The target is a HAD family hydrolase from the Bacteroidota/Chlorobiota group.

Target sequence: MIEFEVPGLRKFQLKNLVLDYNGTIAFDGELIPGVEKLLSELSKQLKIYIVTADTFNKVKDFQNLIEAEVHILPPEDQIKLKADFVEILGQDSTVVIGNGANDSKMLKVSALGIAVIGKEGASSKTLQNADIVCNSIEDALNLLLNPKLIIATLRQ

Starting minibinder: SSESAREAIERFRRLLRRSENGDMSSSRFLFLFTFILSLFKDEDEGFKDYAEEIDYYEEKLKEAVGKDDEETLKAFREFAKRLLKELEERLAS

Modelled complex:
Amino acid sequence: MIEFEVPGLRKFQLKNLVLDYNGTIAFDGELIPGVEKLLSELSKQLKIYIVTADTFNKVKDFQNLIEAEVHILPPEDQIKLKADFVEILGQDSTVVIGNGANDSKMLKVSALGIAVIGKEGASSKTLQNADIVCNSIEDALNLLLNPKLIIATLRQ
Amino acid sequence: SSESAREAIERFRRLLRRSENGDMSSSRFLFLFTFILSLFKDEDEGFKDYAEEIDYYEEKLKEAVGKDDEETLKAFREFAKRLLKELEERLAS
């Protein structure tokens, strides 16, 4: 569990990390360099979930590299489905990282929504729903490893 | 805990009703039901006896995703009804 308090906002007790795959932790079907190590460190404190529209075969090798649950989305209504996933999991204890338009509601309903621009860019709708916007997935994951940075950014 | 399991059973019941009433697509029902099953197997002392059954059905549900087969979906709903009833009976005892 990652626990911290943001003055003027709330206390955070994060237990779960939910990640999109393509455009967030992967580029062109391959894991972005450095992500494996950061997720391995985070898995000591957070349960990691990956929700993706990809086929299981494309993410199979990834699942051997880090401790995470992979959930393959059906093709319809992904915006609502991702949000339902976070609500069922426990929205008040879940941090979400994403970039695409289908992440927009998932970020909004989470305790902490982080948008990543990255090489593929980010949906403007997802940027609007985020609590924090990062230039890279490495920066986003490092925020979770160093909560003082989150406090400095969000304090009111 | 028994409170966490009861909450998950209530979520199963709501999902099943919505699926039967046509308020939820078959693919969405399959995904959410499979996800709640995966939470059961890891969380509750009272559910350790069901772990093998949950793993079996979780694999079958993953295999059905994306096939859009109405007969498979009907069979899955009947399975979900039987599993829900069994879980309710074990928690009530």
């Amino acid at each position: 569990m990652i626990e911290f308090e943001v003055p003027g906002l709330r206390k955070f007790q994060l237990k779960n990390l939910v990640l999109d795959y393509n455009g967030t932790i992967a580029f062109d079907g391959e894991l972005i360099p450095g992500v494996e190590k950061l997720l391995s460190e985070l898995s000591k404190q957070l349960k990691i979930y990956i929700v993706t529209a990809d086929t299981f075969n494309k993410v199979k090798d990834f699942q051997n590299l880090i401790e995470a649950e992979v959930h393959i989305l059906p093709p319809e209504d992904q915006i609502k489905l991702k949000a339902d996933f976070v609500e069922i999991l426990g929205q008040d204890s879940t941090v979400v990282i994403g970039n695409g338009a289908n992440d927009s509601k998932m970020l909004k309903v989470s305790a902490l929504g982080i948008a990543v621009i990255g090489k593929e860019g980010a949906s403007s709708k997802t940027l609007q729903n985020a609590d924090i916007v990062c230039n890279s997935i490495e920066d986003a994951l490092n925020l979770l490893l160093n909560p003082k940075l989150i406090i400095a950014t969000l304090r009111q | 805990s028994s409170e966490s399991a009861r909450e998950a059973i209530e979520r199963f019941r709501r999902l099943l009703r919505r699926s039967e009433n046509g308020d939820m697509s078959s693919s969405r029902f399959l995904f959410l039901f499979t996800f709640i099953l995966s939470l059961f197997k890891d969380e509750d002392e009272g559910f350790k006896d069901y772990a093998e059954e949950i793993d079996y059905y979780e694999e079958k549900l993953k295999e059905a995703v994306g096939k859009d087969d109405e007969e498979t979906l009907k069979a899955f709903r009947e399975f979900a009804k039987r599993l829900l009833k069994e879980l309710e009976e074990r928690l009530a005892s």

Nothing here is measured: the structures and the effects on binding are all computed predictions.

How is the favourability of binding affected by swapping glutamate 10 to arginine in the binder's first helix?

Result: It is predicted to go up. Neither side chain holds a steady contact with the target in this comparison, so the contacts don't explain the gain. A positive charge may simply suit a target surface bearing Asp84 and Glu87. This candidate becomes the running best.

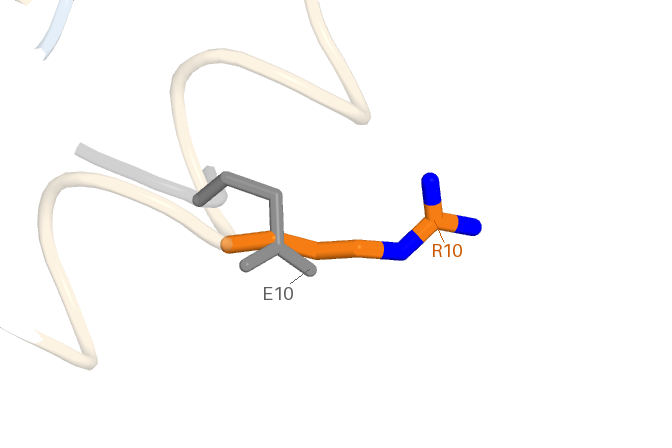
Glutamate 10 to arginine, with the old side chain in gray overlaid on the new in orange; target residues, blue in close-ups, are too distant to appear. Here and below, any dashes link polar atoms that lie close in one sampled model; only those that persist from model to model count as bonds in the text.

What's the likely effect of phenylalanine 12 to methionine in the binder's first helix, together with phenylalanine 31 to tyrosine in its second?

Result: Likely no real change in predicted binding. Tyr31 keeps most of the old ring's packing and adds a hydrogen bond to target His71, while Met12 gives up contact with target Ile88. The swaps may offset each other, or each may matter little. Neither is kept.

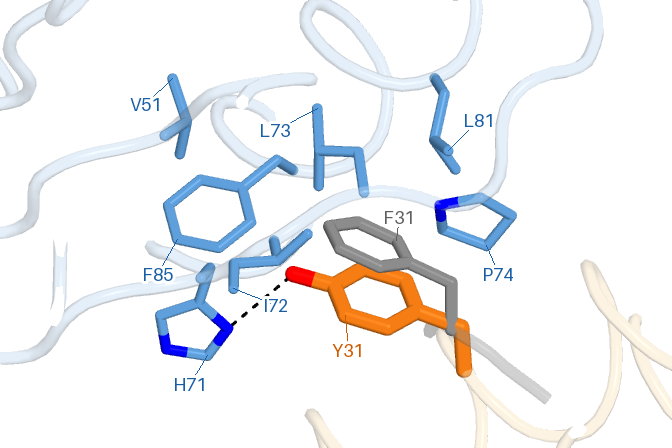
Phenylalanine 31 to tyrosine, with target His71, Leu73, Pro74, Leu81 and Phe85.

How does a candidate with arginine 28 to glutamine and isoleucine 36 to alanine, both in the second helix, stack up against the running best?

Result: Ahead of it on predicted binding. Arg28 forms a salt bridge with target Asp84 but sits near the like charge of Lys80. Neutral Gln28 hydrogen-bonds to the backbone of target Glu76 and still rests against Leu81. Ala36 only grazes target Ile88, which binder Leu39 now reaches. Relieved repulsion and repacking could both contribute, and both swaps carry forward.

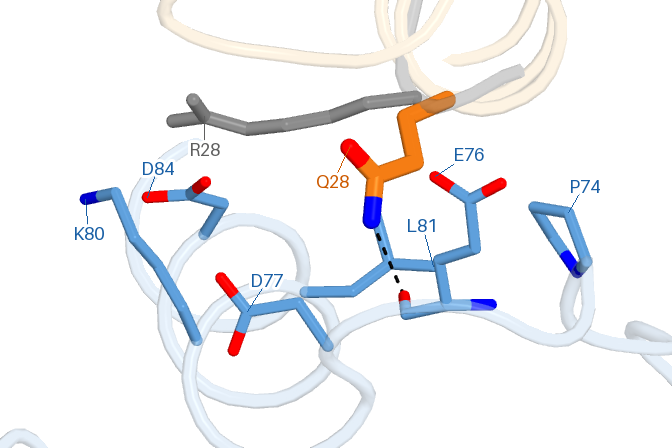
Arginine 28 to glutamine, with target Glu76, Asp77, Lys80, Leu81 and Asp84.

Does leucine 15 to glycine, in the first helix, strengthen or weaken the complex?

Result: It weakens the modelled complex. Leu15 lies against target Ile88, and glycine has no side chain to do the same. Glycine also tends to loosen helices, which may add to the cost. Leu15 stays.

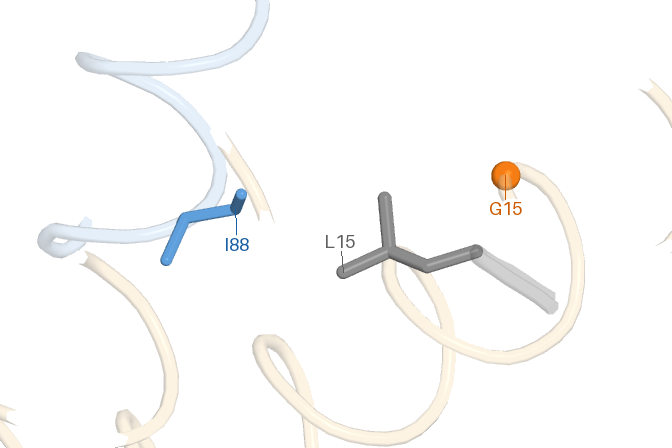
Leucine 15 to glycine, with target Ile88.

Would you expect a tighter or looser grip from aspartate 23 to glutamate in a binder loop, plus phenylalanine 35 to proline in the second helix?

Result: Looser, by prediction. Position 23 makes no lasting contact in either form. Phe35 spans target Tyr49, His71, Phe85, Ile88 and Leu89, whereas proline misses Tyr49 and His71 and cannot donate a helical backbone hydrogen bond. Proline is the likelier cause, though this pair doesn't isolate it. Both swaps are dropped.

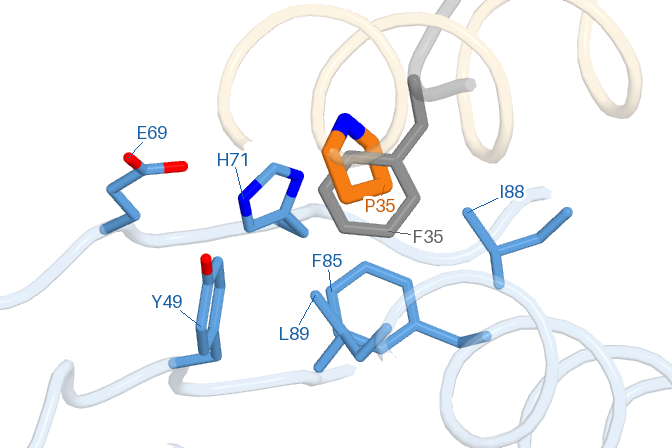
Phenylalanine 35 to proline, with target Tyr49, His71, Phe85, Ile88 and Leu89.

What's the verdict on glutamate 63 to alanine, in the third helix?

Result: Neutral, with computed binding about the same. Neither residue engages the target steadily, which fits a position outside the interface. The running best is unchanged.

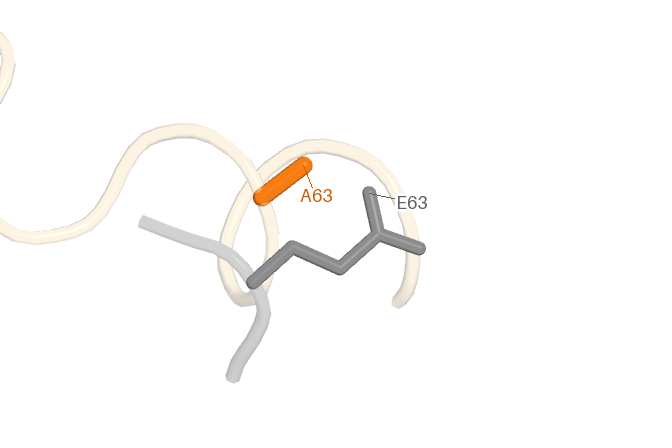
Glutamate 63 to alanine, with no target residue near enough to draw.

How does the favourability of binding respond to serine 27 to glutamate and leucine 39 to phenylalanine, both in the second helix?

Result: It falls steeply in the prediction. Ser27 sits against target Pro74, while Glu27 only brushes Pro74 and Pro75. Phe39 keeps leucine's contact with target Leu89 but loses Ile88. Both larger side chains thus pack less well, and either could be responsible. Neither is kept.

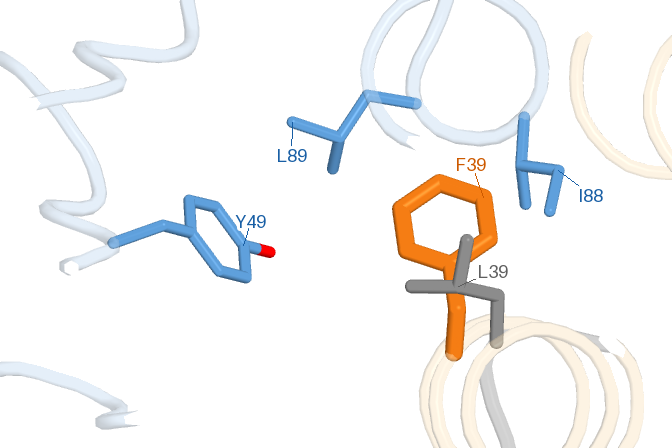
Leucine 39 to phenylalanine, with target Tyr49, Ile88 and Leu89.

What's the likely effect of leucine 32 to asparagine, in the second helix?

Result: Likely a loss in predicted binding. Leu32 nestles against target Leu81, Asp84 and Ile88. Asparagine gains a hydrogen bond to Asp84 but lets go of Leu81, and binder Ser27, Gln28 and Phe31 also lose contacts. The new polar bond apparently cannot repay the lost nonpolar packing, so Leu32 stays.

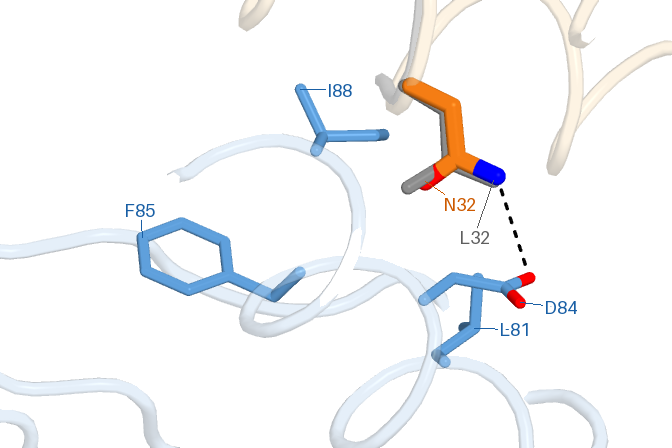
Leucine 32 to asparagine, with target Leu81, Asp84, Phe85 and Ile88.

How does the leucine 32 to glutamine candidate compare with the running best?

Result: Far behind it on predicted binding. The binder can no longer be placed reliably on the target, so there are no new contacts to read. As with asparagine, a polar amide is plausibly a poor partner for target Leu81 and Ile88. The swap is discarded.

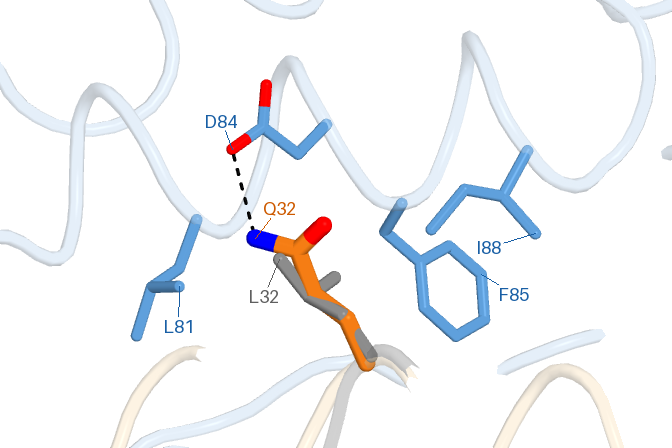
Leucine 32 to glutamine, with target Leu81, Asp84, Phe85 and Ile88.

Do arginine 11 to glutamine and phenylalanine 31 to leucine, in the first and second helices, strengthen or weaken the complex?

Result: They do neither in the prediction. Gln11 still touches target Ile88 and adds a hydrogen bond to the backbone of Glu87. The smaller Leu31 retains target Pro74 and Phe85 but gives up His71, Leu73 and Leu81. Elsewhere, binder Arg14 gains a salt bridge with target Asp84. The new polar contacts may balance the reduced packing. Neither swap carries forward.

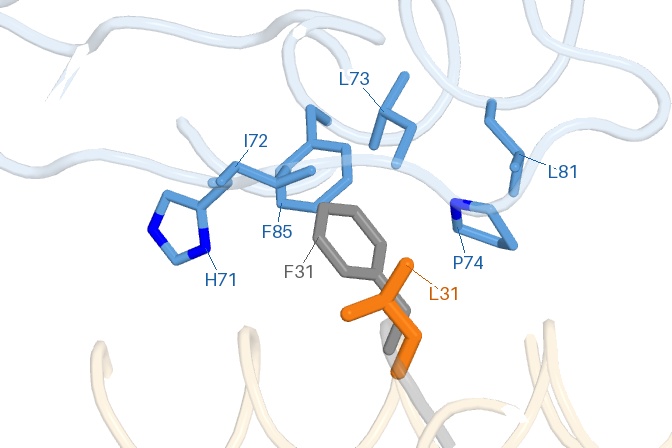
Phenylalanine 31 to leucine, with target His71, Leu73, Pro74, Leu81 and Phe85.

Could you say whether glutamine 28 to tyrosine weakens or strengthens the binder's grip on the target?

Result: It weakens the predicted grip. Tyr28 lies against target Glu76 and Leu81 and hydrogen-bonds to Asp84 and the backbone of Leu81. However, glutamine's bond to the Glu76 backbone disappears, and binder Ser27 parts from target Pro74. Holding this target loop may be worth more than the contacts the bulkier ring adds. Gln28 stays.

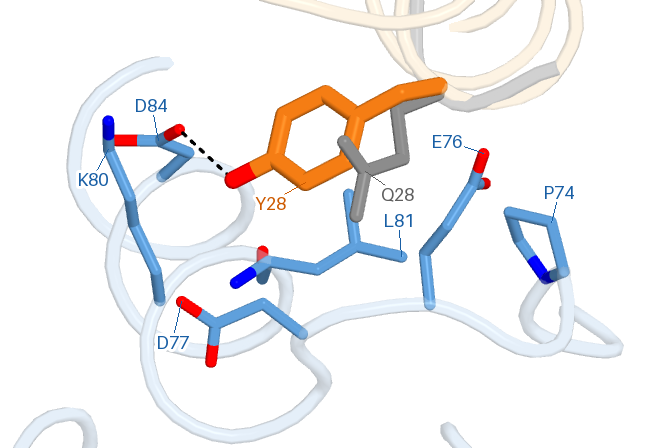
Glutamine 28 to tyrosine, with target Pro74, Glu76, Leu81 and Asp84.

What's the verdict on leucine 15 to tyrosine combined with leucine 32 to proline?

Result: Very unfavourable, with much weaker predicted binding. Both leucines touch target Ile88 in the running best, and without them no trustworthy bound arrangement emerges. Proline may distort the second helix and tyrosine may fit poorly, but their shares cannot be separated. Both leucines remain.

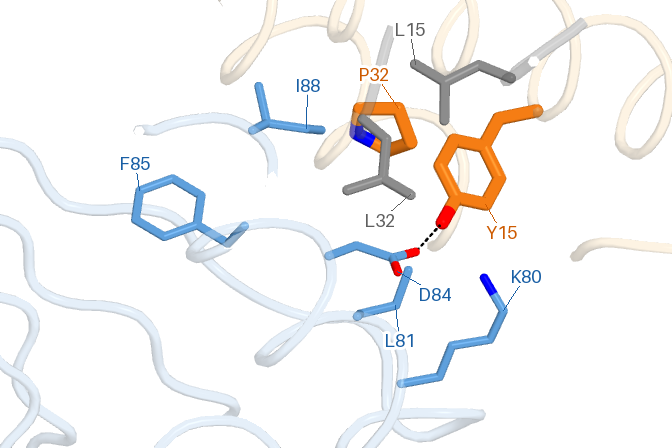
Leucine 32 to proline and leucine 15 to tyrosine, with target Lys80, Leu81, Asp84, Phe85 and Ile88.

How is the favourability of binding affected by leucine 32 to tryptophan?

Result: It is computed to drop sharply. Tryptophan keeps all of leucine's partners and also reaches target Phe85. In the binder's first helix, though, Leu15 loses target Ile88 and Arg18 loses its salt bridge with target Asp84. The large ring may wedge that helix away from the surface, suggesting that size matters here as well as nonpolar character. The swap is dropped.

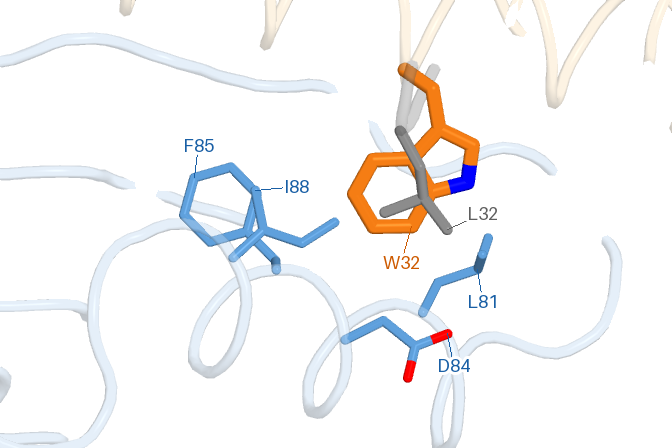
Leucine 32 to tryptophan, with target Leu81, Asp84, Phe85 and Ile88.

What's the likely effect of phenylalanine 31 to methionine alongside leucine 32 to isoleucine?

Result: Likely a loss in modelled binding. Met31 holds on to target Leu73, Pro74 and Phe85 but misses His71 and Leu81. Ile32 preserves leucine's contacts and adds target Phe85. Losing the ring may cost something, although the earlier candidate with Leu31 held level without it. Isoleucine branches closer to the backbone and may suit this helix less well. Neither swap can be blamed alone, and neither is kept.

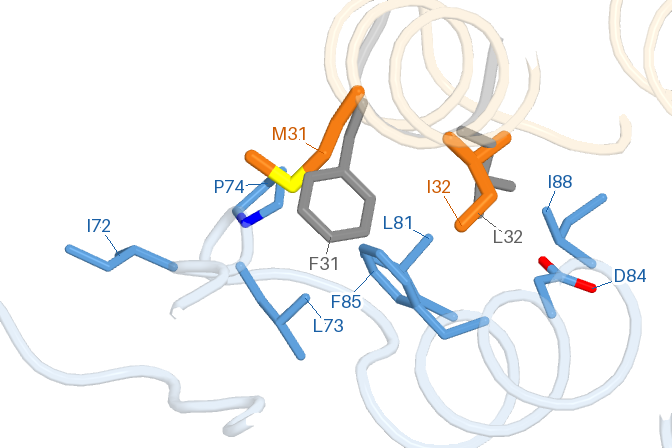
Phenylalanine 31 to methionine and leucine 32 to isoleucine, with target Leu73, Pro74, Leu81, Asp84, Phe85 and Ile88.

How does a candidate with phenylalanine 31 to leucine and leucine 32 to arginine stack up against the running best?

Result: Far behind it on predicted binding. The binder's position on the target is too uncertain for contacts to be assigned. Since Leu31 is tolerated in another pairing, suspicion falls on Arg32, which would put a long, charged side chain beside target Leu81 and Ile88. The nearby negative charge of target Asp84 seems not to compensate. Both swaps are discarded.

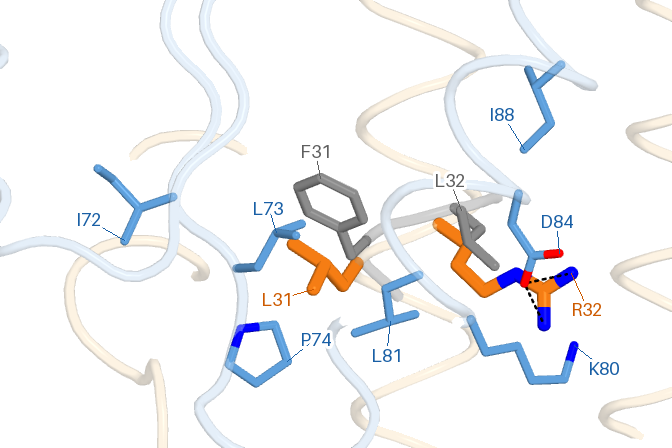
Phenylalanine 31 to leucine and leucine 32 to arginine, with target Leu73, Pro74, Lys80, Leu81, Asp84 and Ile88.

Do phenylalanine 31 to tyrosine and leucine 39 to serine strengthen or weaken the complex?

Result: They greatly weaken the modelled complex. Tyr31 again hydrogen-bonds to target His71, but this time loses Leu81 and Phe85. Small, polar Ser39 only skims target Leu89, where leucine covers both Ile88 and Leu89. The earlier candidate with Tyr31 held level, which points toward serine or the combination as the cause. Phe31 and Leu39 stay.

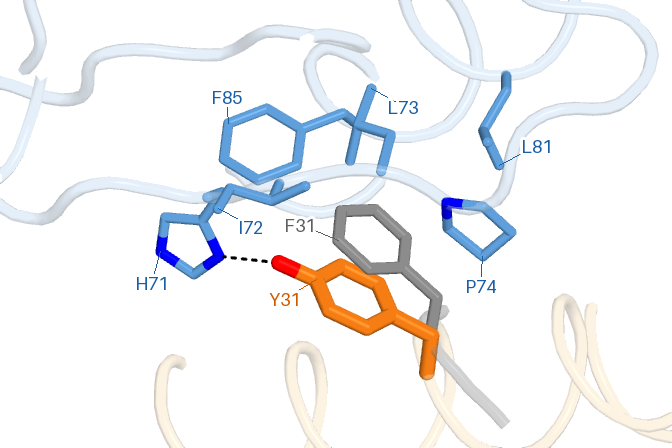
Phenylalanine 31 to tyrosine, with target His71, Leu73, Pro74, Leu81 and Phe85.

Would you expect threonine 34 to lysine and aspartate 42 to glutamate, both in the second helix, to weaken or strengthen the grip?

Result: They strengthen the predicted grip. Position 34 has no steady target partner either way. Asp42 also has none in the running best, but the longer Glu42 forms a salt bridge with target Lys47, despite lying near the like charge of Glu69. Binder Arg11 regains hydrogen bonds to the backbone of target Ile88 and Leu89, while binder Leu32 slips off Ile88. Glutamate's extra reach is a plausible explanation, though it isn't tested alone. Both swaps join the running best.

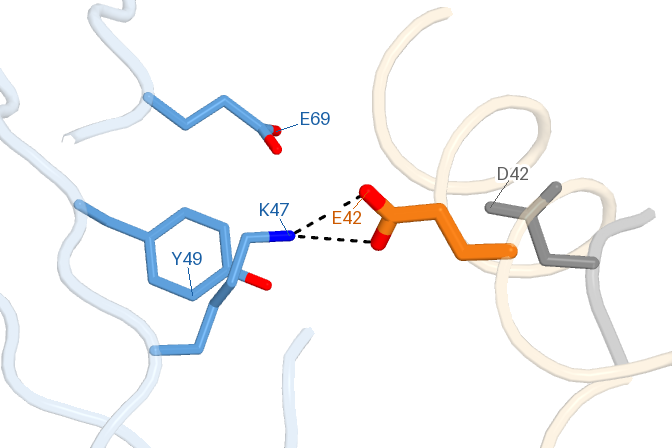
Aspartate 42 to glutamate, with target Lys47, Tyr49 and Glu69.

What's the verdict on phenylalanine 35 to proline by itself?

Result: Unfavourable, with weaker computed binding. Proline touches target His71, Phe85 and Ile88 but no longer reaches Tyr49 or Leu89, and binder Arg11 loses its bond to the Ile88 backbone. This time the loss belongs to proline alone, probably through reduced packing, strain on the helix, or both. Phe35 stays.

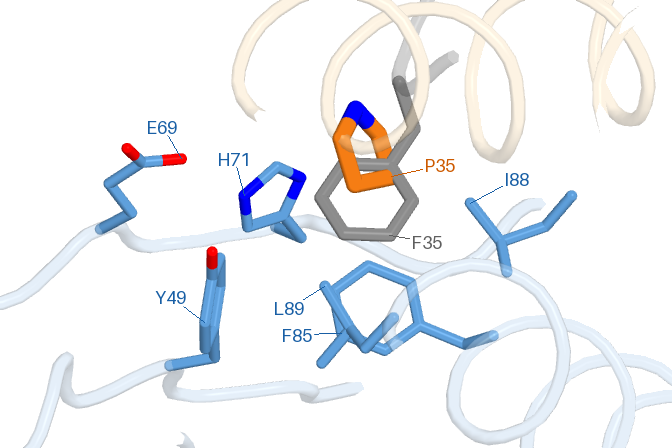
Phenylalanine 35 to proline, with target Tyr49, His71, Phe85, Ile88 and Leu89.

The best design overall carries glutamate 10 to arginine, arginine 28 to glutamine, threonine 34 to lysine, isoleucine 36 to alanine and aspartate 42 to glutamate. It is predicted to bind far better than the starting minibinder, and its interface is modelled with confidence.

Final minibinder: SSESAREAIRRFRRLLRRSENGDMSSSQFLFLFKFALSLFKEEDEGFKDYAEEIDYYEEKLKEAVGKDDEETLKAFREFAKRLLKELEERLAS

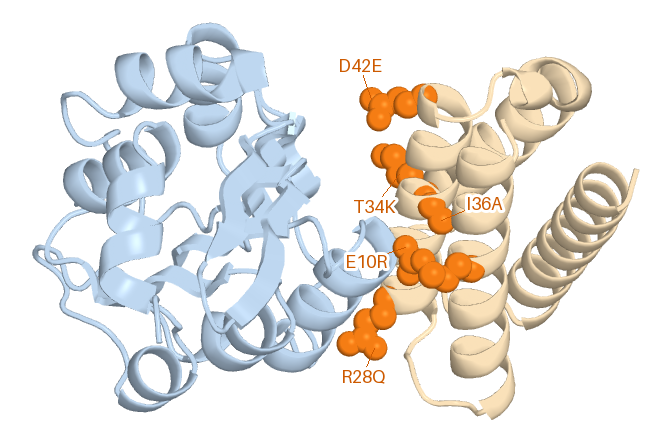
The whole final complex, with the target in pale blue, the binder in pale orange and the side chains that differ from the start as orange spheres.

Against this target, the predictions favour a nonpolar binder face covering target Leu81, Phe85, Ile88 and Leu89. Binder Phe31 and Phe35 supply broad rings that also reach target His71, while leucines at binder positions 15, 32 and 39 fill in around them. Position 32 appears especially demanding, since every candidate that replaces its leucine falls behind. Position 31 seems more forgiving, accepting tyrosine or leucine in some pairings.

Around that core, the predictions favour polar side chains matched to the target's charges and backbone. In the final model, neutral Gln28 bonds to the backbone of target Glu76, and Glu42 pairs with target Lys47. On the binder's first helix, Arg10 and Arg11 bond to the target backbone from Glu87 to Leu89, Arg14 pairs with target Asp84 and Glu87, and Arg18 also pairs with Asp84.

The predictions argue against proline in the binder's second helix, glycine at 15, tyrosine at 28, and polar or oversized side chains at 32. Replacing Leu39 also looks risky, though that evidence comes only from paired swaps. An added hydrogen bond or contact is not expected to help when it costs packing elsewhere on the interface.